Scientist: How does a nanobody grip a mostly helical surface where greasy side chains sit among charges of both signs? It has to cover the former without stranding the latter. The target is a bacterial PIN domain-containing protein.

Its sequence is: MRVFLDANILFSAAKSDGAVRAMLQLLVDRGHDCRADAYVVAEARRNLTAKGPEALDVLNTLLADLQIAAATPAAEQSGDLDWLPEKDRPVLAAAIRLACEVLVTGDRTHFGPGYGQTFGGVTIHSPRSLVEQLLA

The starting nanobody is: EVQLVESGGGLVQAGGSLRLSCVASGITIEYRAMAWYRQPPGNERDWVATILLDIGQYADSVKGRFTVSRDNAKNTLYLQMNSLEPEDTATYYCWDERSNIWGQGTLVTVSS

The two are predicted to dock like this:
């Protein structure tokens, strides 16, 4: 399964040995294709620098197991994105461009209306709903 | 060092119940993907249930009869087994997926 990781997933997995890190480790251990881009990585680094700089080395270790792409240029962002705030549109656009099957995100406020729905071949999951699928 | 120790096995009549325990040391189980397996006499080890967070998944043969849970304060994984059948007779093992460590097992014998 090709899975795109939102910035909050990278942040949470790096910050603590908790549920999100456990989910990411399970994805990697079972041979799933975990993807991110420079846009979400930069956001995760900014948030860790502000809120938990001690975890930046952990983030770098986690990134070694991922496929990291360049950010999607604004002119190449396509798909049904208008339901999202402008700052979140690059995340879904990248998942679509990278041909991911899943976008996993903890952002219930902005991505929550899209949970369980498919956009350009990408199904949006919460960490919880993705774990439910992985354990099945 | 990670150690898992199962207990609570024994002899029970068909239709009865047992609760198995798996006490963990060397890890904190709260955010671990952990599982129960069983090995019937003379057979291979079969998957029974997996838990991550509060999410449990079950083999079809035990759905509705078995419940996996944990007590984080006691660092203990549980398997509640209800409506036991003779084919549930096996040695039951707990397993931590990340470390790939198994317990020693606890024997459950279900008599008809």
């Amino acid at each position: 399964m090709r899975v795109f990781l939102d910035a909050n997933i990278l942040f949470s997995a790096a910050k603590s040995d908790g549920a999100v890190r456990a989910m990411l480790q399970l994805l990697v251990d079972r041979g799933h294709d975990c993807r991110a881009d420079a846009y979400v990585v930069a956001e995760a680094r900014r948030n860790l620098t502000a809120k938990g700089p001690e975890a930046l080395d952990v983030l770098n270790t986690l990134l070694a197991d991922l496929q990291i792409a360049a950010a999607t240029p604004a002119a190449e962002q396509s798909g049904d994105l208008d339901w999202l705030p402008e700052k979140d549109r690059p995340v879904l656009a990248a998942a679509i461009r990278l041909a991911c099957e899943v976008l996993v995100t903890g952002d219930r406020t902005h991505f929550g209306p899209g949970y369980g729905q498919t956009f350009g071949g990408v199904t949006i999951h919460s960490p919880r709903s993705l774990v439910e699928q992985l354990l099945a | 060092e990670v150690q898992l120790v199962e207990s609570g096995g024994g002899l029970v009549q068909a239709g009865g119940s047992l609760r198995l325990s798996c006490v963990a040391s060397g890890i904190t189980i709260e955010y671990r993907a952990m599982a129960w397996y069983r090995q019937p006499p003379g057979n291979e080890r079969d998957w029974v249930a997996t838990i991550l967070l509060d999410i449990g998944q079950y083999a079809d043969s035990v759905k509705g009869r078995f419940t996996v849970s944990r007590d984080n304060a006691k660092n203990t994984l549980y398997l509640q087994m209800n409506s036991l059948e003779p084919e549930d007779t096996a040695t039951y093992y707990c397993w931590d997926e990340r470390s790939n460590i198994w317990g020693q097992g606890t024997l459950v014998t279900v008599s008809s």

Colleague: Every structure and outcome here is a computed prediction, with no binding measurement behind it. Numbering runs sequentially along each chain, without an antibody scheme. Swaps are always in the binder, and each candidate is built on the current lead and compared with it.

Scientist: What happens with Y31Q in CDR1 and D54G in CDR2?

Colleague: The model finds that candidate far less likely to bind. Y31 lies against the target's G18 and A19, and D54 forms a salt bridge with its R128. Without the ring and the charge, the binder has no reliable placement. Either loss could be responsible.

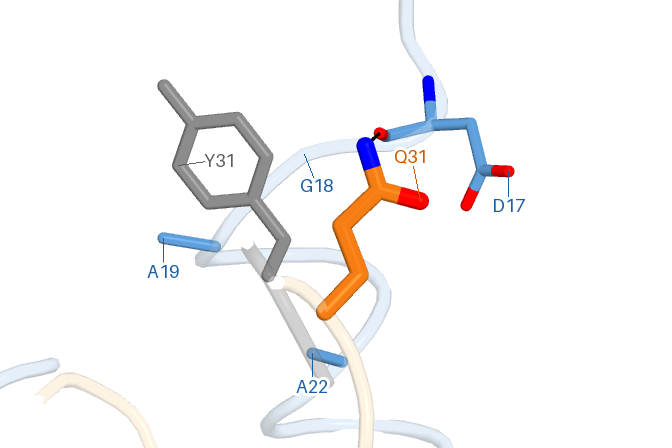
Y31Q near the target's D17, G18, A19 and A22, with the old side chain gray, the new one orange and target residues blue. These views use one predicted model apiece and draw its polar contacts as dashes; the text counts only contacts that most of the models share.

Scientist: And L53V, in CDR2?

Colleague: More likely to bind, by the model, so it becomes the current lead. Valine touches the target's A19 just as leucine does, while the binder's Q57 gains a hydrogen bond to the backbone of target E132. Perhaps the shorter side chain lets the loop settle better.

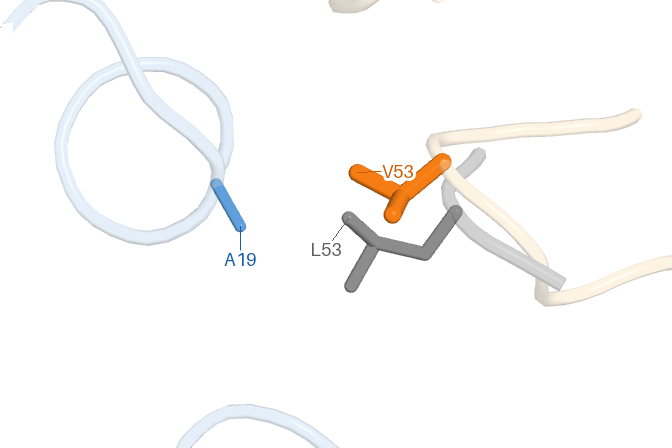
L53V beside the target's A19.

Scientist: What about the same swap next door, L52V?

Colleague: Predicted binding becomes far less likely. Valine keeps leucine's contacts with the target's V131 and L135 and adds its L26. But the binder's Q57 shifts its backbone hydrogen bond from E132 to L135 and leaves A136, and Y31 leaves A22. Shortening this side chain seems to disturb the wider fit.

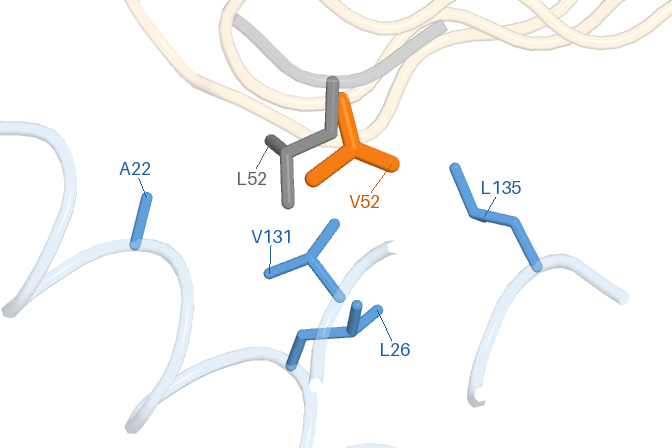
L52V among the target's A22, L26, V131 and L135.

Scientist: How does T50E fare, also in CDR2?

Colleague: It is far less likely to bind, by the model. Threonine rests against the target's L135, whereas glutamate leaves the pose uncertain. A longer, charged side chain probably suits that greasy neighbor poorly.

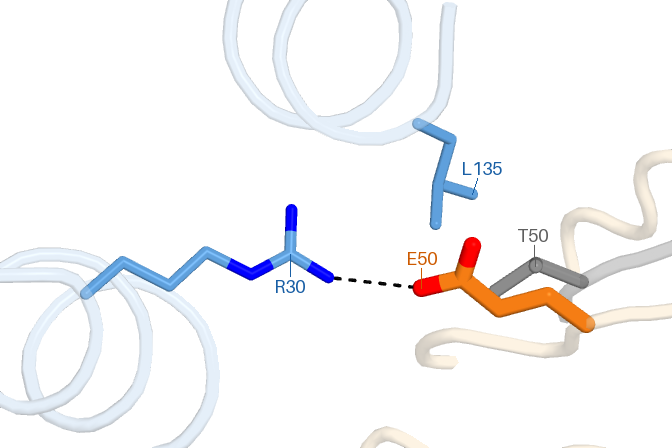
T50E with the target's R30 and L135.

Scientist: Suppose L52I comes with D54S.

Colleague: The model rates it less likely to bind. Isoleucine keeps the target's V131 but trades L135 for L26, and serine reduces the R128 salt bridge to a hydrogen bond. The binder's V53 also moves from A19 to V131. Altered packing and lost charge could both contribute.

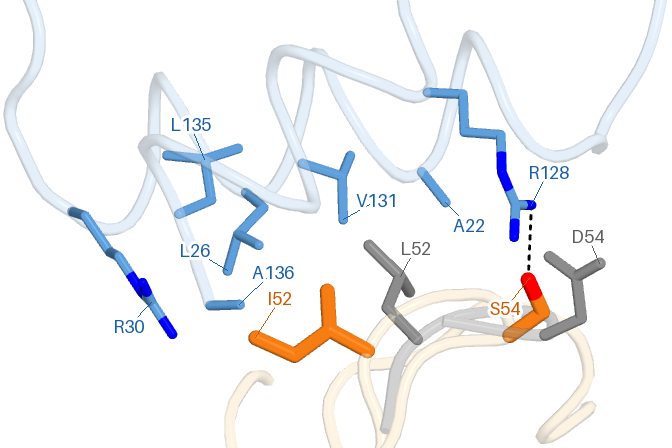
L52I and D54S near the target's L26, R128, V131 and L135.

Scientist: What of Y31N with L52F?

Colleague: Binding is predicted to be less likely. Asparagine retains the target's A22 but gives up G18 and A19. Phenylalanine adds A22, M23 and L26 to leucine's contacts, yet the binder's Q57 loses its hydrogen bond and its touch on A136. More contact at one position need not improve the whole.

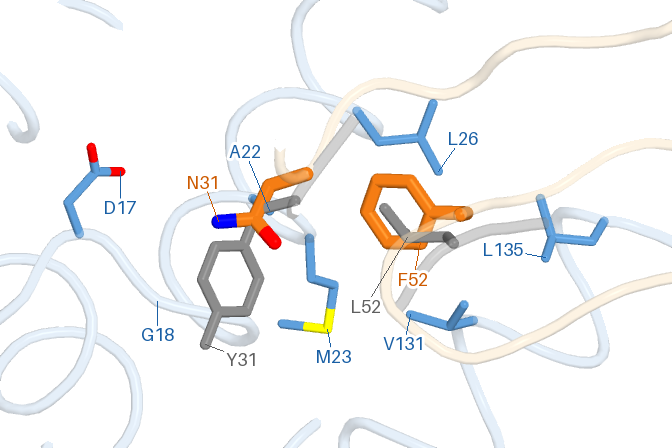
L52F and Y31N near the target's A22, M23, L26, V131 and L135.

Scientist: And Y31R with V53S?

Colleague: Far less likely to bind, the model says. Both original residues cover the target's A19, and with these polar replacements no dependable pose emerges. Lost nonpolar cover is a plausible cause, though the swaps cannot be separated.

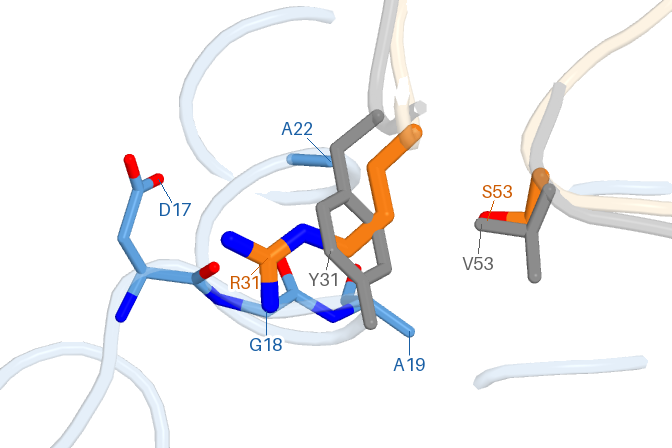
Y31R and V53S, laid onto the earlier design's pose, near the target's D17, G18, A19 and A22.

Scientist: What does Y31F do alongside E97Q, in CDR3?

Colleague: That pair leaves the candidate far less likely to bind in the prediction. Phenylalanine keeps tyrosine's contacts and adds the target's D17. Glutamine still hydrogen-bonds to the target's R30, but cannot make glutamate's salt bridge. The missing charge is a suspect, as is the missing hydroxyl.

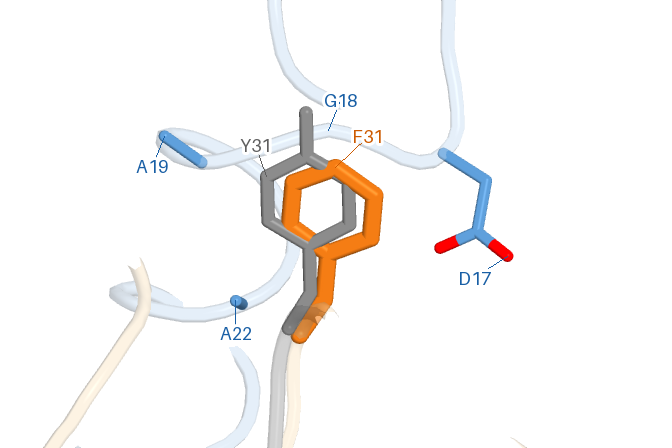
Y31F beside the target's D17, G18, A19 and A22.

Scientist: And E97D alone?

Colleague: By the model, it is less likely to bind. The salt bridge to the target's R30 survives, and the binder's A33 gains contact with L26, so the contacts don't explain the drop. Aspartate's shorter reach may matter.

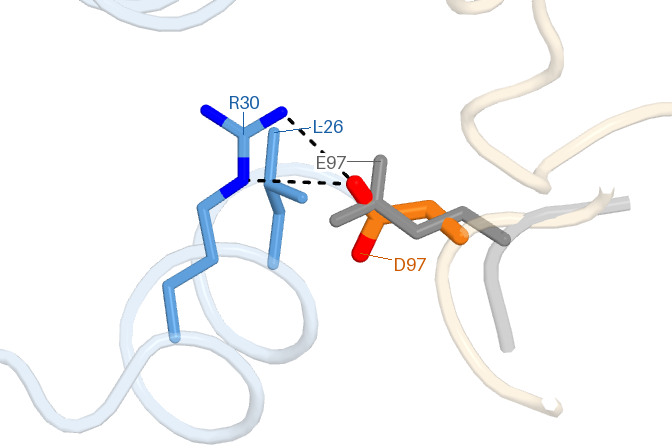
E97D near the target's L26 and R30.

Scientist: How about I55F in CDR2 with R98K in CDR3?

Colleague: The modelled candidate is far less likely to bind. I55 nestles among the target's R128, V131, E132 and L135, while R98, paired with D17 in the starting design, now meets Q25 and forms a salt bridge with D29. The variant has no trustworthy placement. The ring may crowd its site, or lysine may poorly replace arginine's broad charged tip.

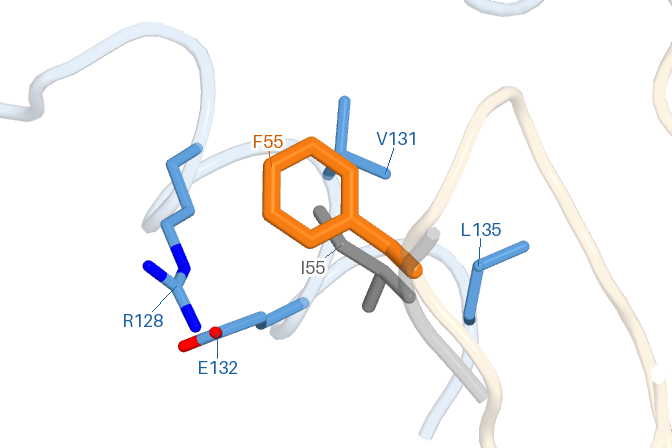
I55F among the target's R128, V131, E132 and L135.

Scientist: What comes of V53Y with E97K?

Colleague: It is about as likely to bind, by the model, and the current lead stays. The pose shifts. Lysine takes the target's D29 as its salt-bridge partner in place of R30, tyrosine reaches beyond A19 to R128 and V131, and the binder's R32 pairs with D17. Those gains may offset losses that include Q57's hydrogen bond.

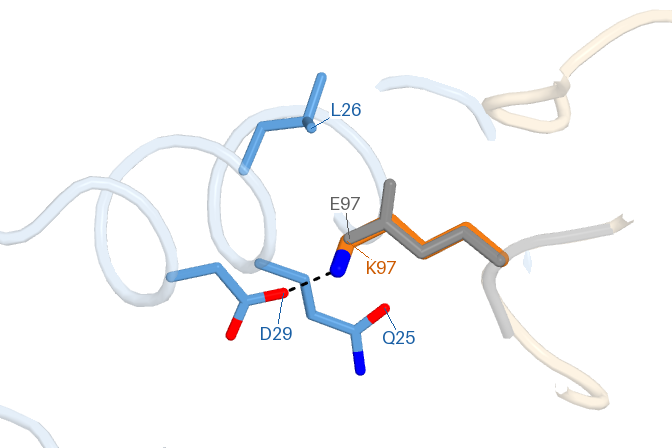
E97K near the target's Q25, L26 and D29, with the old binder laid onto the new pose.

Scientist: And Y31K with G56A, in CDR2?

Colleague: This candidate is predicted to be more likely to bind, and both swaps carry forward. Lysine exchanges tyrosine's contacts for a salt bridge and a backbone hydrogen bond with the target's D17, while the binder's L52 picks up A22. Position 56 has no lasting target contact before or after, though alanine might stiffen the loop. Neither swap can take sole credit.

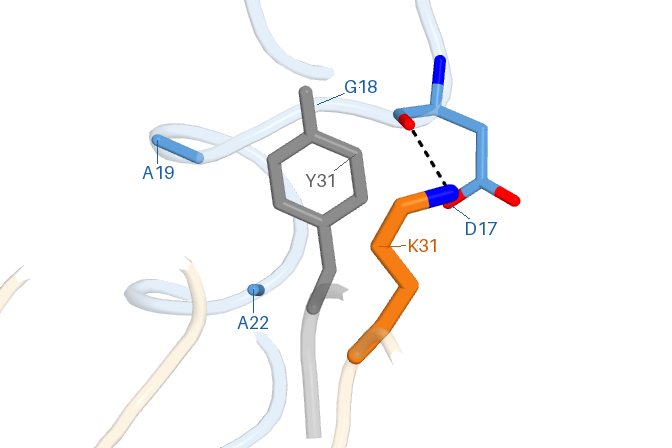
Y31K near the target's D17, G18, A19 and A22.

Scientist: What does L52W do?

Colleague: It makes binding far less likely, by the model. Leucine fits among the target's A22, V131 and L135, but with tryptophan the pose is unresolved. The double ring is probably too bulky there.

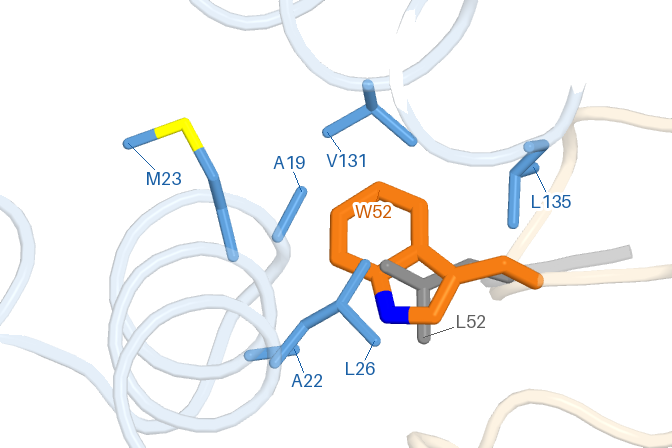
L52W near the target's A22, M23, L26, V131 and L135.

Scientist: And L52Y with Q57L, both in CDR2?

Colleague: The prediction is again far less likely to bind, with no firm placement. Tyrosine brings bulk and a hydroxyl to leucine's nonpolar site, and the side chain of L57 cannot make glutamine's hydrogen bond to the target's E132 backbone. Either could hurt.

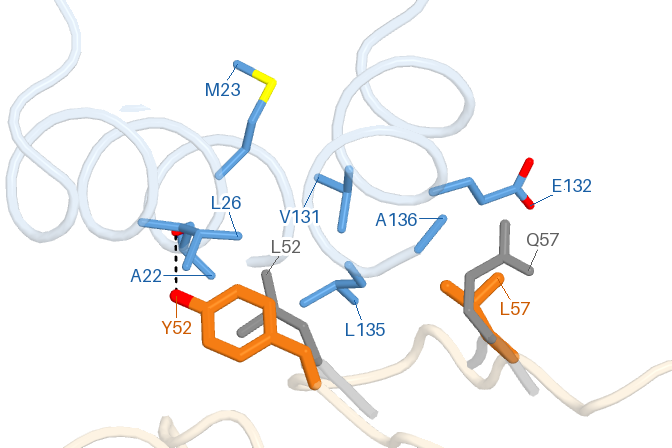
L52Y and Q57L near the target's V131, E132, L135 and A136.

Scientist: What about Q57R with E97L?

Colleague: The model judges it far less likely to bind and cannot place it with confidence. Arginine is longer than the glutamine that fits against the target's E132, L135 and A136, and leucine offers its R30 no counter-charge. Both polar attachments may suffer.

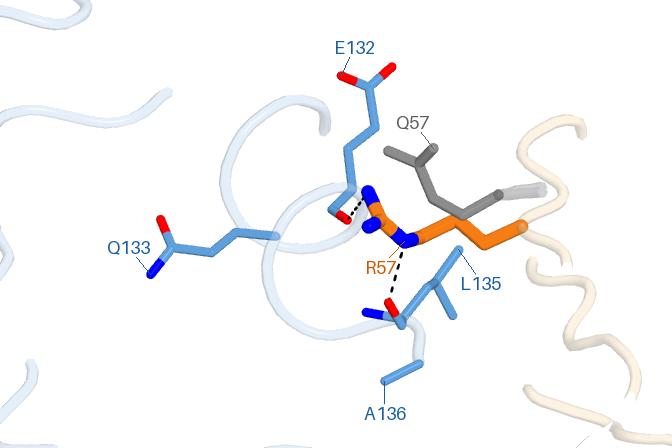
Q57R near the target's E132, Q133, L135 and A136.

Scientist: How does L52F do with I55T?

Colleague: Far less likely to bind, according to the model. Phenylalanine again extends to the target's M23 and L26, and threonine trades isoleucine's R128 contact for L135. The binder's W47, T50 and V53 lose A136, L135 and A19 respectively, which suggests a poorer fit around the loop.

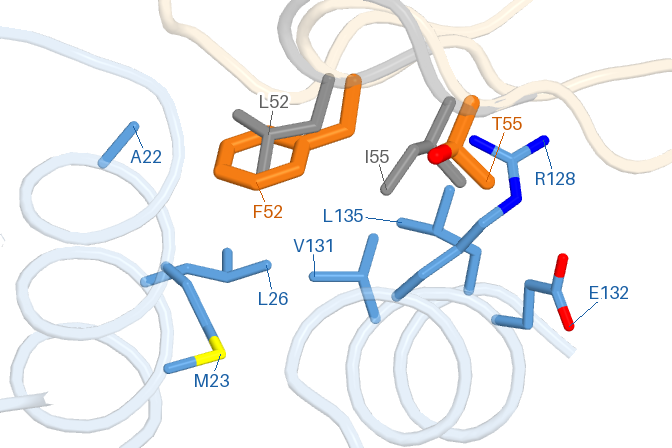
L52F and I55T near the target's M23, L26, V131, E132 and L135.

Scientist: And K31R with R98Y?

Colleague: Modelled binding is far less likely. Arginine at 31 keeps the salt bridge to the target's D17 but drops the backbone hydrogen bond. Tyrosine touches its D29 without R98's salt bridge. Weaker polar pairing at either position could account for it.

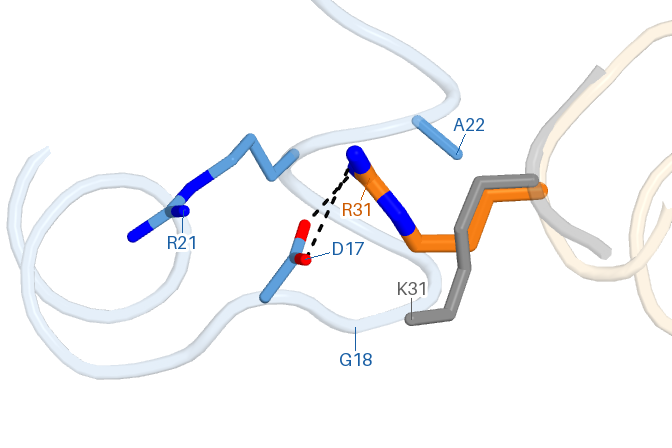
K31R near the target's D17, G18, R21 and A22.

Scientist: What happens with K31W and A33P, both in CDR1?

Colleague: The candidate is more likely to bind, by the model, and becomes the current lead. Tryptophan gives up lysine's polar bonds but spreads over the target's D17, G18, A19 and A22, whose glycine and alanines leave room for a flat ring. Proline sits against its L26, which alanine only grazes, and may steady the loop. The binder's I55 also regains L135. Each swap's share is unknown.

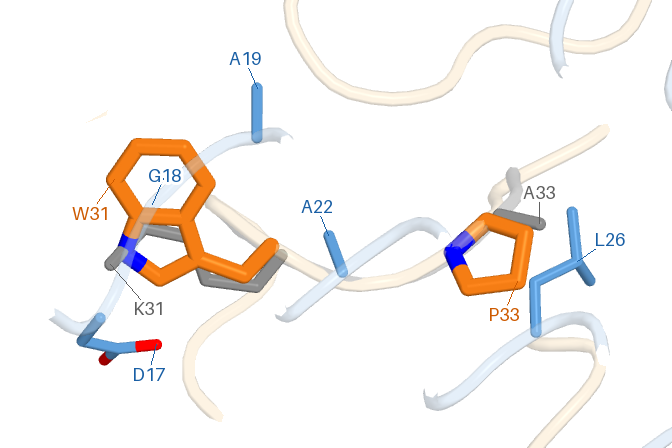
K31W and A33P near the target's D17, G18, A19, A22 and L26.

Scientist: Which design is best overall?

Colleague: That one, carrying Y31W, A33P, L53V and G56A relative to the start. It is predicted to be far more likely to bind than the starting nanobody, and its modelled interface is confident.

Its sequence is: EVQLVESGGGLVQAGGSLRLSCVASGITIEWRPMAWYRQPPGNERDWVATILVDIAQYADSVKGRFTVSRDNAKNTLYLQMNSLEPEDTATYYCWDERSNIWGQGTLVTVSS

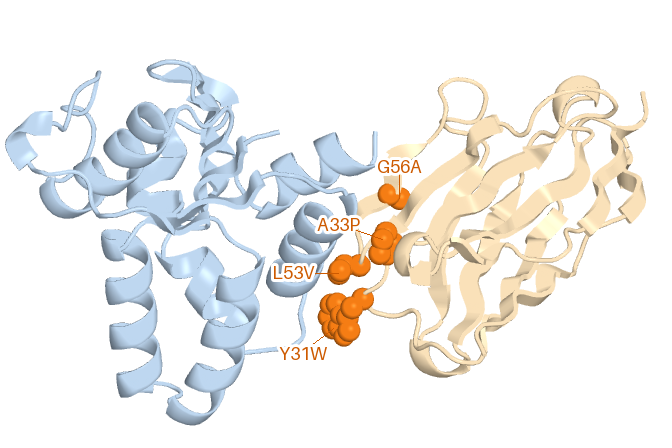
The final complex, with the target pale blue, the binder pale orange and side chains that differ from the start as orange spheres.

Scientist: So what does this target want from a binder?

Colleague: The predictions favor snug nonpolar cover with polar partners around it. The binder's L52 and I55 cover the target's V131 and L135, with T50 alongside and a compact V53 on A19. Tryptophan at 31 with proline at 33 suits the target's D17 to L26 stretch, although lysine at 31 also features in an improved design. Alanine at 56 comes along without direct contact.

Around that core, they favor the binder's D54 facing R128, E97 facing R30, R98 facing D29 and Q57 hydrogen-bonding to the E132 backbone, though much of that evidence comes from paired swaps. The clearest things to avoid, each shown by a single swap, are glutamate at 50, shrinking L52 to valine or enlarging it to tryptophan, and shortening E97 to aspartate.